Side-chain swaps in an antibody Fv modelled against a bacterial DUF6429 domain-containing protein

The starting design was an antibody Fv, placed against a largely helical face of a bacterial DUF6429 domain-containing protein. All structures and binding outcomes described here were computed, and none was measured in an assay.

Target sequence: MQKDKINMLTLLLLYLNSWEEKGYFEPVRRAWKGHDFDTLNKLEEEGLITQSKTAKSLFLTEKGIEVAKGLESLLNNLKVE

Starting design: VH: EVQLQQSGAELVRPGALVKLSCKASGFTIKFHAIHWVKQRPEQGLEWIGWIFPGLGLIIYDPRFRGKASITADTSSNTAYLQLSSLTSEDAAVYYCATTRIIRDKYYGYWGQGTTLTVSA VL: DIQMTQSPSSLFASLGGKVTITCKASQDIYKRLAWFQHKPGKGPRLLIHYASTLAPGIPSRFSGSGSGRDYSFSISNLEPEDIATYYCLQVIGIQTFGGGTKLEIK

Folding the sequences together gives this model.
């Protein structure tokens, strides 16, 4: 339960700090790998990111971007005051 | 194809407890808020609450605290609404719903509804 | 707790006509408002989110506008399939539906 929460919030951080990279058939979103290895591996297992062996950055999948945008929207709607 | 398949109609006695289900296909409920909504013909739609299983977060309208309990089982991709101490006021159609944002487009998905009848 | 006042509670209109439904929030909801169509025996259908953005597949004869506390929803070129009950929903915190508007076509 606590670890699931950390994984979801890490995905949101990856998205918020991500950048769009051109030079592909469609633009891709990348983020830096500066997070816990087990967390990144779990996010990849869930299909939310794709890691490269040699790069310092990773790709957000379409599923990962969808989930992150949904999280952002949900949390933004909780601040009512 | 995204679907929310709800459990069948329920006929229950006053004072009983019932657990309604909402099984998702085409997406993973762990990563989304799943909402529950009550519909009575003359009272319109009432929002009960939502659960985000991946965050372990549940939000209820205060009017449903003590009446409703929302849970989820991510292994079966199913959300649940439990209603306790049933009265005639709980007789309604109950919907589950979710939203998705795909390529900046906002999609709403609703289950077909579960009719709950409470008879003496 | 945010109250939503939806008006009118019912409408009669002619085919090809236009109707407008309003929702007023008890406080600023920063365009966090959606509009739904509900027909008997079916789940509600999302029409508009964020006050004015059409959901995918929704005809452009449906429209929404507003900001702050005051929001409007309109249907132009009314068709028989538009007979339904319409609801606004504010989505900040504890979410609240408006009371609904039953649209009938004479």
């Amino acid at each position: 339960m606590q670890k699931d929460k950390i994984n979801m919030l890490t995905l949101l951080l990856l998205y918020l700090n991500s950048w769009e990279e051109k030079g592909y058939f469609e633009p891709v979103r990348r983020a830096w790998k500066g997070h816990d290895f087990d967390t990144l591996n779990k996010l990849e297992e869930e299909g939310l990111i794709t890691q490269s062996k040699t790069a310092k950055s990773l790709f957000l999948t379409e599923k990962g971007i969808e989930v992150a945008k949904g999280l952002e929207s949900l949390l933004n709607n909780l601040k009512v005051e | 194809e995204v679907q929310l398949q709800q459990s069948g109609a329920e006929l229950v006695r006053p004072g009983a407890l019932v657990k309604l289900s909402c099984k998702a296909s085409g997406f993973t409920i762990k990563f989304h808020a799943i909402h529950w909504v009550k519909q009575r013909p003359e009272q319109g739609l009432e929002w009960i609450g939502w659960i985000f299983p991946g965050l372990g977060l549940i939000i209820y309208d205060p009017r449903f605290r003590g009446k409703a309990s929302i849970t989820a089982d991510t292994s079966s991709n199913t959300a649940y609404l439990q209603l306790s101490s049933l009265t005639s006021e709980d007789a309604a159609v109950y919907y589950c719903a979710t939203t998705r944002i795909i390529r900046d487009k906002y999609y709403g998905y609703w289950g077909q509804g579960t009719t709950l009848t409470v008879s003496a | 707790d945010i109250q939503m006042t939806q008006s009118p509670s019912s409408l009669f209109a002619s085919l090809g006509g236009k109707v407008t439904i309003t929702c007023k929030a008890s406080q600023d909801i920063y365009k966090r408002l959606a509009w739904f169509q509900h027909k008997p025996g079916k789940g509600p259908r999302l029409l508009i989110h964020y006050a004015s953005t059409l959901a995918p597949g929704i005809p452009s004869r449906f429209s929404g506008s507003g900001s702050g506390r005051d929001y409007s929803f309109s249907i132009s070129n009314l068709e028989p399939e538009d007979i339904a009950t319409y609801y606004c929903l504010q989505v900040i915190g504890i979410q609240t539906f408006g009371g609904g508007t039953k649209l009938e076509i004479k």

Residues are numbered sequentially along each chain; those marked heavy or light belong to the binder, and the rest to the target. In CDR-H1, heavy Phe31 lay among Met8, Glu46, Leu48, Lys63 and Val67, while heavy Lys30 paired with Asp4 and Glu46. CDR-H2 covered Leu71, Leu74 and Leu78. CDR-H3 formed salt bridges with Glu62, Glu66 and Lys69, and the light chain met Asn77 and Val80. Each trial was compared with the reference, the best design up to that point, which was initially the starting design.

1. Heavy Arg103Pro/Asp104Ser replaced the CDR-H3 residues that formed salt bridges with Glu62 and Lys69, respectively. The predicted effect was negative. Neither new residue held a steady contact, the pose shifted, and heavy Ile101 left Lys69, although heavy Lys30 gained packing on Asp4. Lost charge pairing and a stiffer backbone may both have contributed.

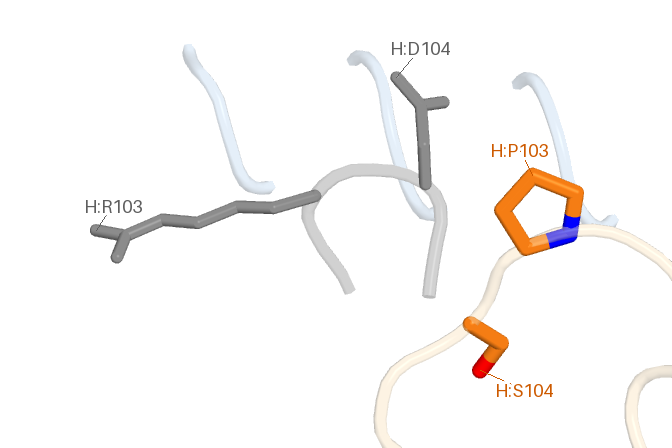
Heavy Arg103Pro/Asp104Ser, with the old binder laid onto the new pose, in the close-up colours of gray for old side chains, orange for new and blue for target residues, none of which is near enough to appear here. These views use one predicted model apiece and draw its polar contacts as dashes; the text counts only contacts that most of the models share.

2. Heavy Ile101Leu was combined with light Gln27Thr/Gly93Ser. The isoleucine had rested on Lys69, the glutamine had grazed Val80, and the glycine had shared a backbone hydrogen bond with Asn77. The variant scored far below the reference. It had no reliable pose, so the cause could not be traced to one swap.

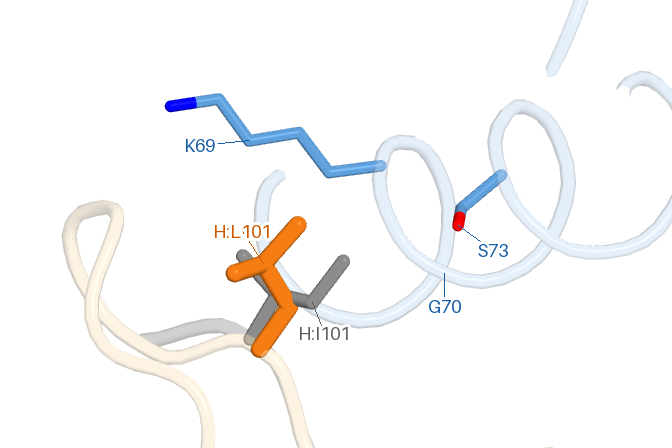
Heavy Ile101Leu beside Lys69, Gly70 and Ser73.

3. Heavy Phe31Trp/Ile102Gly/Arg103Lys altered the ring lying among Met8, Leu48 and Val67, together with CDR-H3 residues touching Glu66 and Glu62. These swaps were predicted to diminish binding sharply. The Fv could no longer be placed with confidence. Tryptophan may have been too large for its site, though glycine could also have loosened CDR-H3.

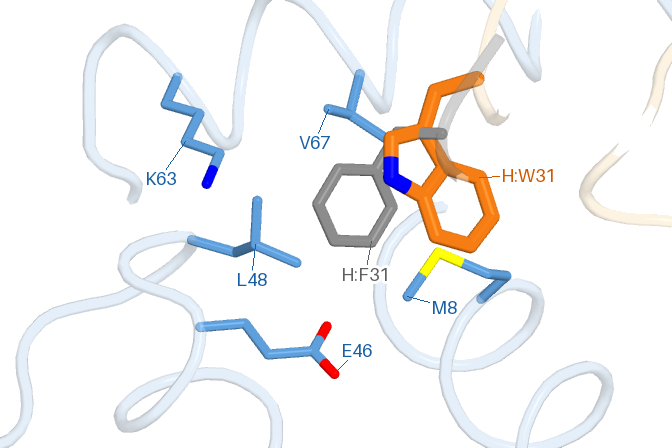
Heavy Phe31Trp among Met8, Glu46, Leu48, Lys63 and Val67.

4. Heavy Phe31Leu/Leu55Phe/Ile101Val exchanged hydrophobic residues that had packed against the Met8 site, Leu71 and Lys69, respectively. By the score, the result was greatly inferior. No dependable pose emerged. Since all three positions stayed nonpolar, shape probably mattered somewhere among them.

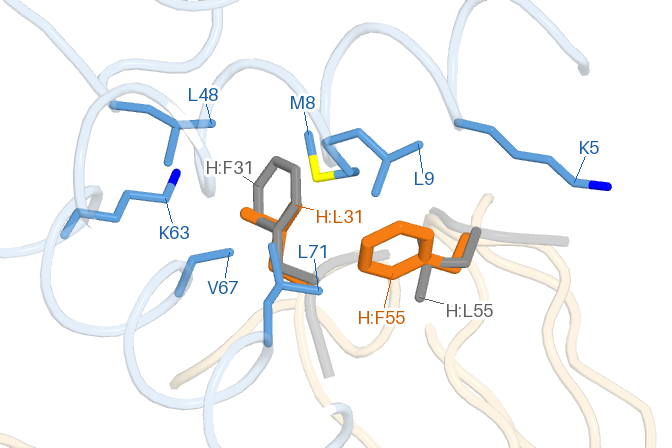
Heavy Phe31Leu/Leu55Phe near Met8, Leu9, Leu48, Val67 and Leu71.

5. Heavy Thr28Leu/Leu55Ile changed a residue that skimmed Lys63 and another that lay on Leu71. The pair was expected to hurt. Heavy Leu28 remained marginal, and heavy Ile55 reached Met8 as well as Leu71, but heavy Ile101 lost its packing on Lys69. A local gain may thus have disturbed the fit elsewhere.

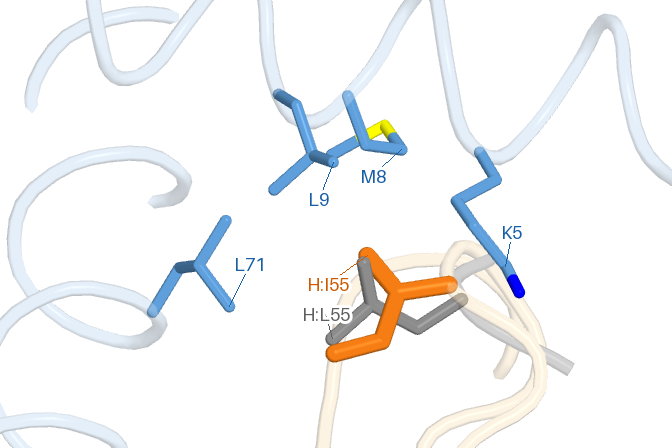
Heavy Leu55Ile with Lys5, Met8, Leu9 and Leu71.

6. Heavy Arg103Pro, made alone, replaced the salt-bridge partner of Glu62. Its predicted effect was strongly negative, and the pose became uncertain. Proline restricts the backbone and lacks an amide hydrogen, so it may have distorted CDR-H3. The milder loss in trial 1 suggested that heavy Ser104 had partly accommodated it.

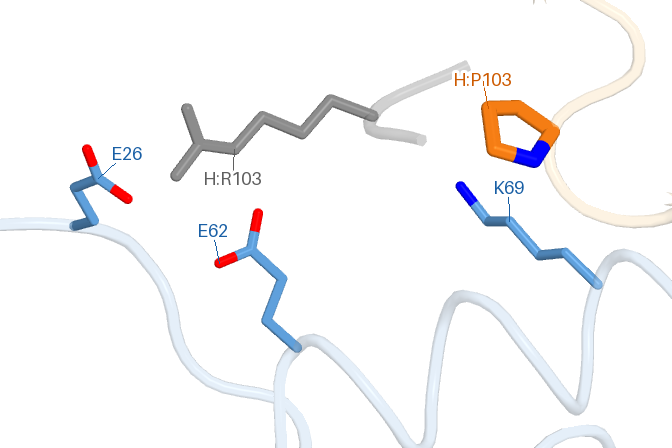
Heavy Arg103Pro laid onto the earlier design's pose, with Glu26, Glu62 and Lys69.

7. Heavy Phe31Pro/Phe52Met/Ile101Val removed the rings at the Met8 site and over Leu71 and Leu74, and shortened the residue on Lys69. This design fell far below the reference in score. With no trustworthy pose to inspect, the loss of broad aromatic packing was only a plausible explanation.

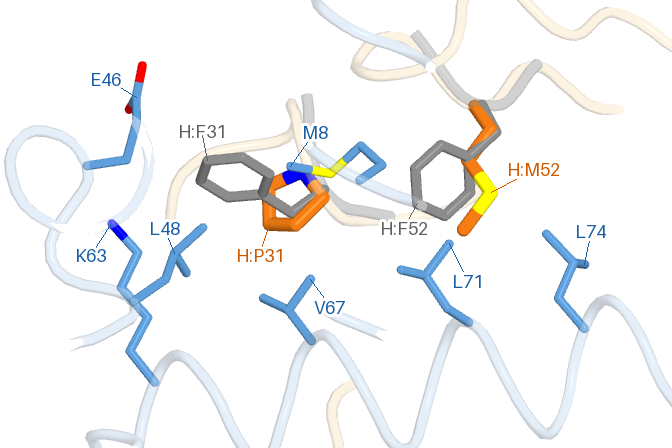
Heavy Phe31Pro/Phe52Met laid onto the earlier design's pose, with Met8, Leu48, Val67, Leu71 and Leu74.

8. Heavy Phe31Tyr added a hydroxyl to the ring at the Met8 site, and light Val91Thr changed a residue that brushed Asn77. Together they were expected to hurt badly. Again no convincing pose was found. The light-chain contact had been marginal, which pointed, without proof, to a poor fit for the tyrosine hydroxyl among mostly nonpolar neighbours.

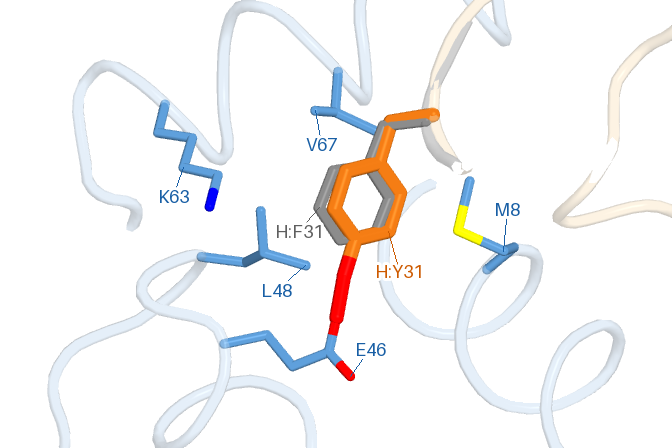
Heavy Phe31Tyr among Met8, Glu46, Leu48, Lys63 and Val67.

9. Light Gly93Leu put a side chain on the CDR-L3 residue whose backbone bonded to Asn77. The swap was predicted to diminish binding. The leucine packed on Leu78, but the backbone bond disappeared, as did the hydrogen bond from light Arg32 to Asn77. Glycine probably allowed a close approach worth more than the added hydrophobic contact.

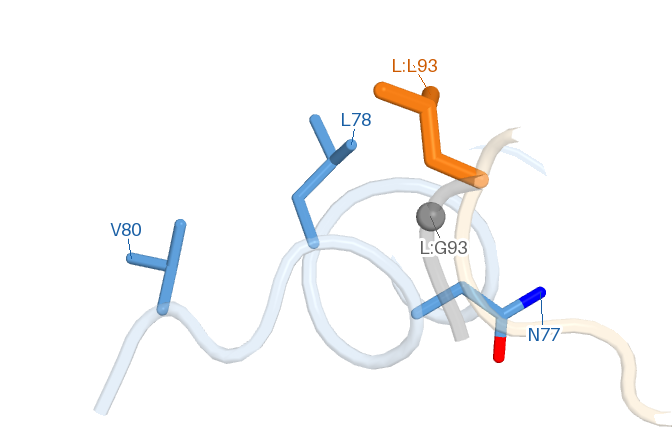
Light Gly93Leu beside Asn77, Leu78 and Val80.

10. Heavy Ala33Trp/Ile102Gln/Arg103Tyr enlarged a residue at the edge of Leu74 and replaced those contacting Glu66 and Glu62. The variant was far inferior by the score, and its placement was unreliable. Crowding by tryptophan near the target helix was one possible cause, and disruption of CDR-H3 another.

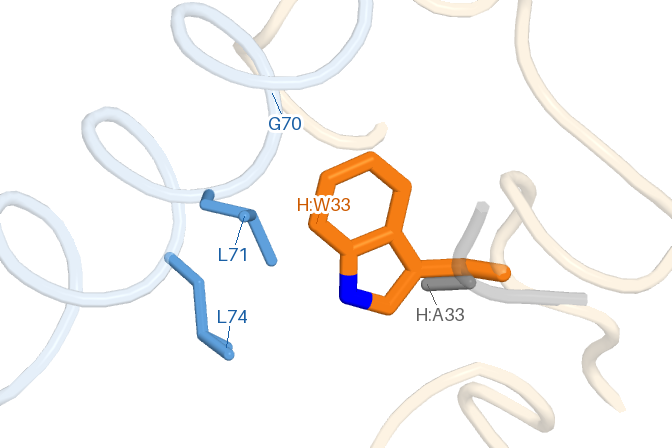
Heavy Ala33Trp facing Gly70, Leu71 and Leu74.

11. Heavy Thr28Tyr/Ile101Thr changed a faint contact with Lys63 and a firmer one with Lys69. The predicted effect was negative. The tyrosine found no steady partner, the new threonine only grazed Glu66, and heavy Ile102 lost its packing there. The smaller, more polar threonine was probably a poorer match for the aliphatic stem of Lys69.

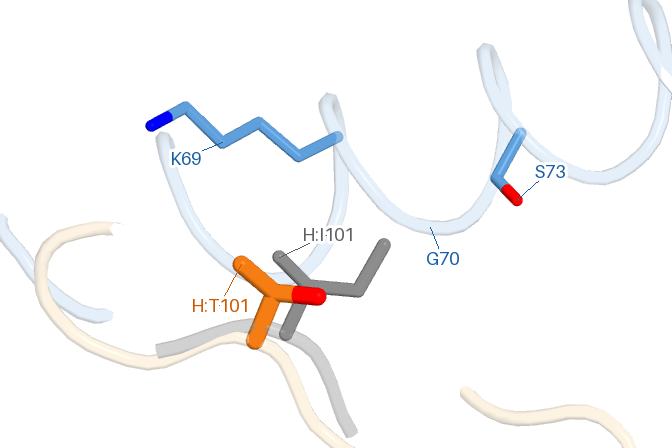
Heavy Ile101Thr near Lys69, Gly70 and Ser73.

12. Light Lys31Asn removed a positive charge from a CDR-L1 position with no steady target contact. It was predicted to boost binding and became the reference. The asparagine likewise stayed off the target, while heavy Lys30 gained packing on Asp4. The contacts offered no clear explanation for the benefit.

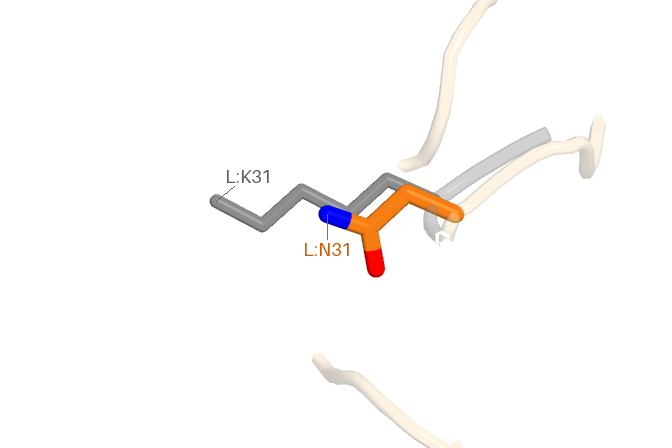
Light Lys31Asn, with no target residue close enough to be drawn.

13. Heavy Lys30His/Trp50Glu and light Arg32Leu replaced the partner of Asp4 and Glu46, a ring on Leu74, and a hydrogen-bond donor to Asn77. The combination scored far below the reference. No firm pose remained. Each swap was chemically suspect: histidine is mostly uncharged, glutamate suits a leucine patch poorly, and a leucine side chain cannot form hydrogen bonds.

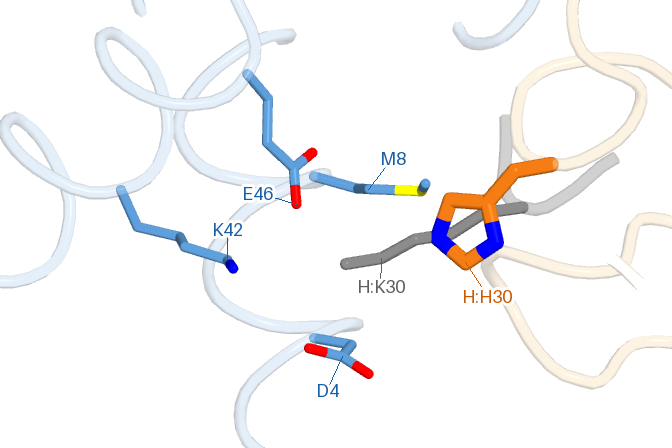
Heavy Lys30His with Asp4, Met8, Lys42 and Glu46.

14. Heavy His32Tyr lengthened a CDR-H1 residue that only just reached Glu66. The swap was expected to hurt. The tyrosine did form a hydrogen bond with Glu66, so the contacts left the loss unexplained; the larger ring may have carried a steric or desolvation cost.

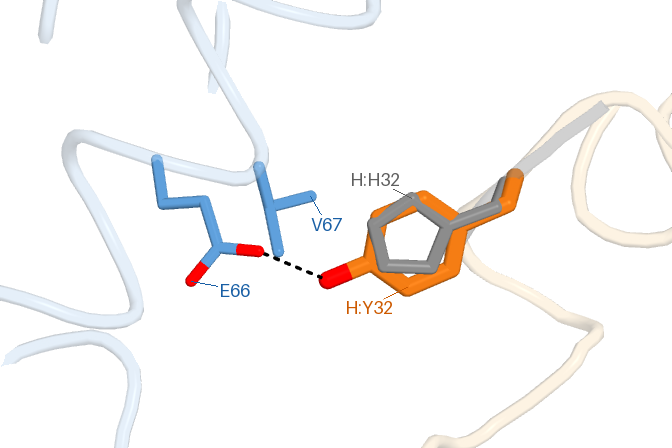
Heavy His32Tyr beside Glu66 and Val67.

15. Heavy Phe52His/Arg103Gly changed the ring on Leu71 and Leu74 and the arginine paired with Glu62. Superior by the score, this design became the reference. Histidine kept both leucine contacts, the glycine backbone bonded to Lys69, and heavy His32 packed on Glu66, although heavy Tyr106 lost a hydrogen bond to Ser73. Neither swap was isolated, but the Glu62 salt bridge was evidently dispensable, and glycine's flexibility may have helped where proline's rigidity had hurt.

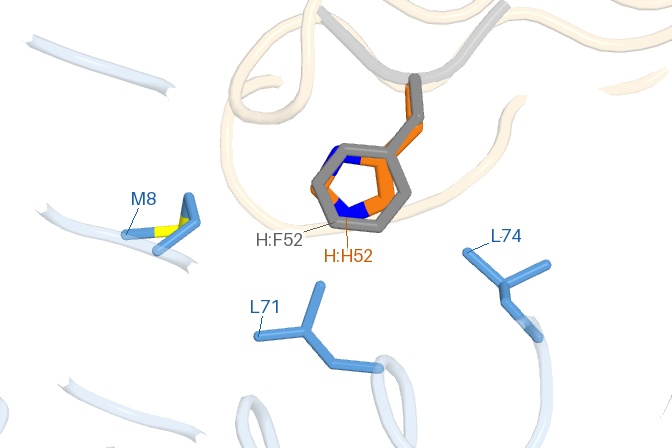
Heavy Phe52His with Met8, Leu71 and Leu74.

16. Heavy Lys30Arg/Trp50Ile and light Ile92Val altered the residues contacting Asp4 and Glu46, Leu74 and Leu78, and Val80, respectively. The set was expected to help and was carried forward as the reference. Arginine retained only the Glu46 bridge, valine stayed on Val80, and heavy Ile50 scarcely reached Leu74, which heavy Ala33 also ceased to pack against. In return, heavy Leu57 settled on Leu74, heavy Ile59 on Leu78, and light Tyr30 on Glu81. Removing the bulky tryptophan may have let its neighbours approach, though no swap could be credited alone.

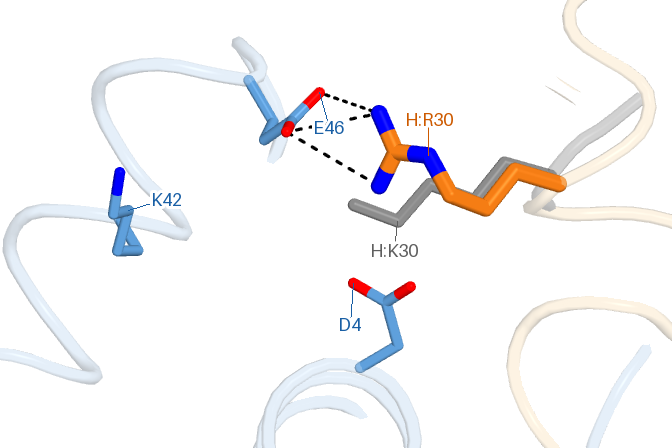
Heavy Lys30Arg with Asp4, Lys42 and Glu46.

17. Heavy Ile101Thr and light Tyr30Phe changed the residue on Lys69 and the ring on Val80 and Glu81. A large drop in binding was predicted. Threonine merely brushed Glu66 and Lys69, phenylalanine held no steady contact, and heavy Asp104 lost its bridge to Lys69. A new backbone hydrogen bond from light Val91 to Asn77 apparently could not offset weakening at both sites.

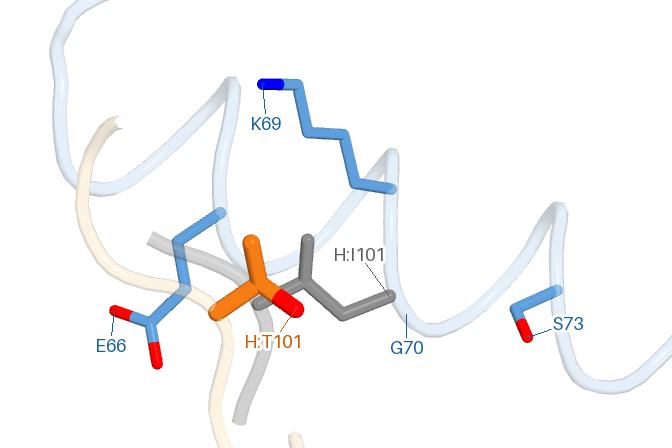
Heavy Ile101Thr near Glu66, Lys69, Gly70 and Ser73.

18. Heavy Leu55Val shortened the side chain on Leu9 and Leu71, while light Tyr30Phe took the hydroxyl from the ring on Val80 and Glu81. The variant scored below the reference. Both new residues made only glancing contacts. Valine probably lacked the reach of leucine, and the repeated retreat of phenylalanine suggested that the hydroxyl helped to seat the light-chain ring.

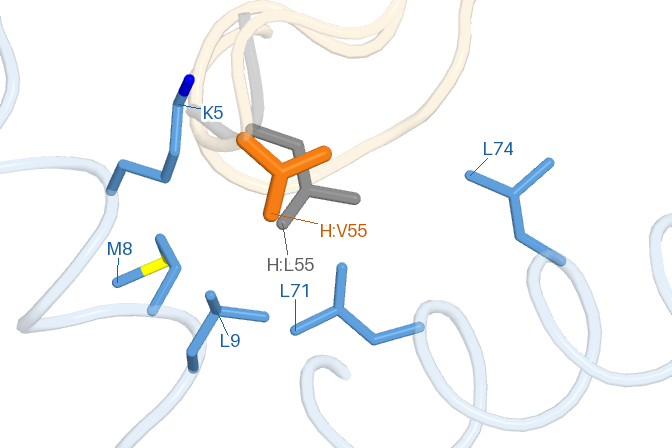
Heavy Leu55Val with Lys5, Met8, Leu9, Leu71 and Leu74.

The best design was that of trial 16, carrying heavy Lys30Arg/Trp50Ile/Phe52His/Arg103Gly and light Lys31Asn/Ile92Val. It scored far above the starting design, and its interface was predicted with confidence.

Final design: VH: EVQLQQSGAELVRPGALVKLSCKASGFTIRFHAIHWVKQRPEQGLEWIGIIHPGLGLIIYDPRFRGKASITADTSSNTAYLQLSSLTSEDAAVYYCATTRIIGDKYYGYWGQGTTLTVSA VL: DIQMTQSPSSLFASLGGKVTITCKASQDIYNRLAWFQHKPGKGPRLLIHYASTLAPGIPSRFSGSGSGRDYSFSISNLEPEDIATYYCLQVVGIQTFGGGTKLEIK

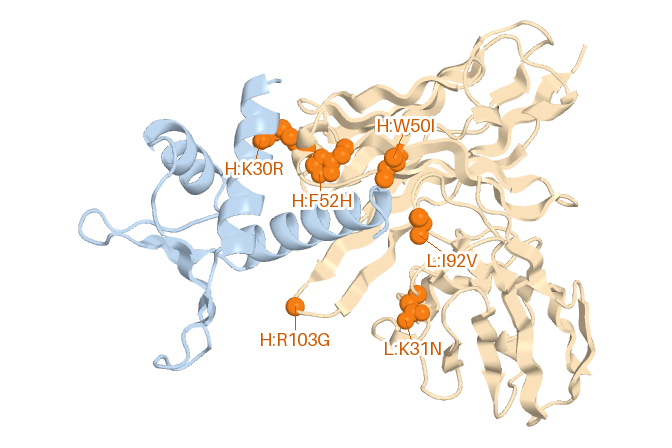
The whole final complex, with the target pale blue, the binder pale orange, and side chains that differ from the start as orange spheres.

Against this target, the predictions favored close-fitting nonpolar side chains flanked by charge pairs and backbone hydrogen bonds. Heavy Phe31 filled the site around Met8, Leu48 and Val67; every design replacing it lost a reliable pose, though each also carried other swaps. The strip of Leu9, Leu71, Leu74 and Leu78 suited a ring at heavy 52 and aliphatic residues at heavy Leu55, Leu57 and Ile59, with no need for tryptophan at heavy 50. Glu46 was best met by a positive charge at heavy 30, and Glu66 by heavy Arg100, His32 and Ile102. Lys69 favored packing from heavy Ile101, an acid at heavy 104 and a backbone bond from heavy Gly103. Near the C-terminus, light Arg32 and Gly93 held Asn77, light Val92 covered Val80, and light Tyr30 lay on Val80 and Glu81, with asparagine preferred to lysine at light 31. The predictions argued against proline at heavy 103, leucine at light 93 and tyrosine at heavy 32 and, less directly, against shortening heavy Leu55 or Ile101 or removing the hydroxyl of light Tyr30.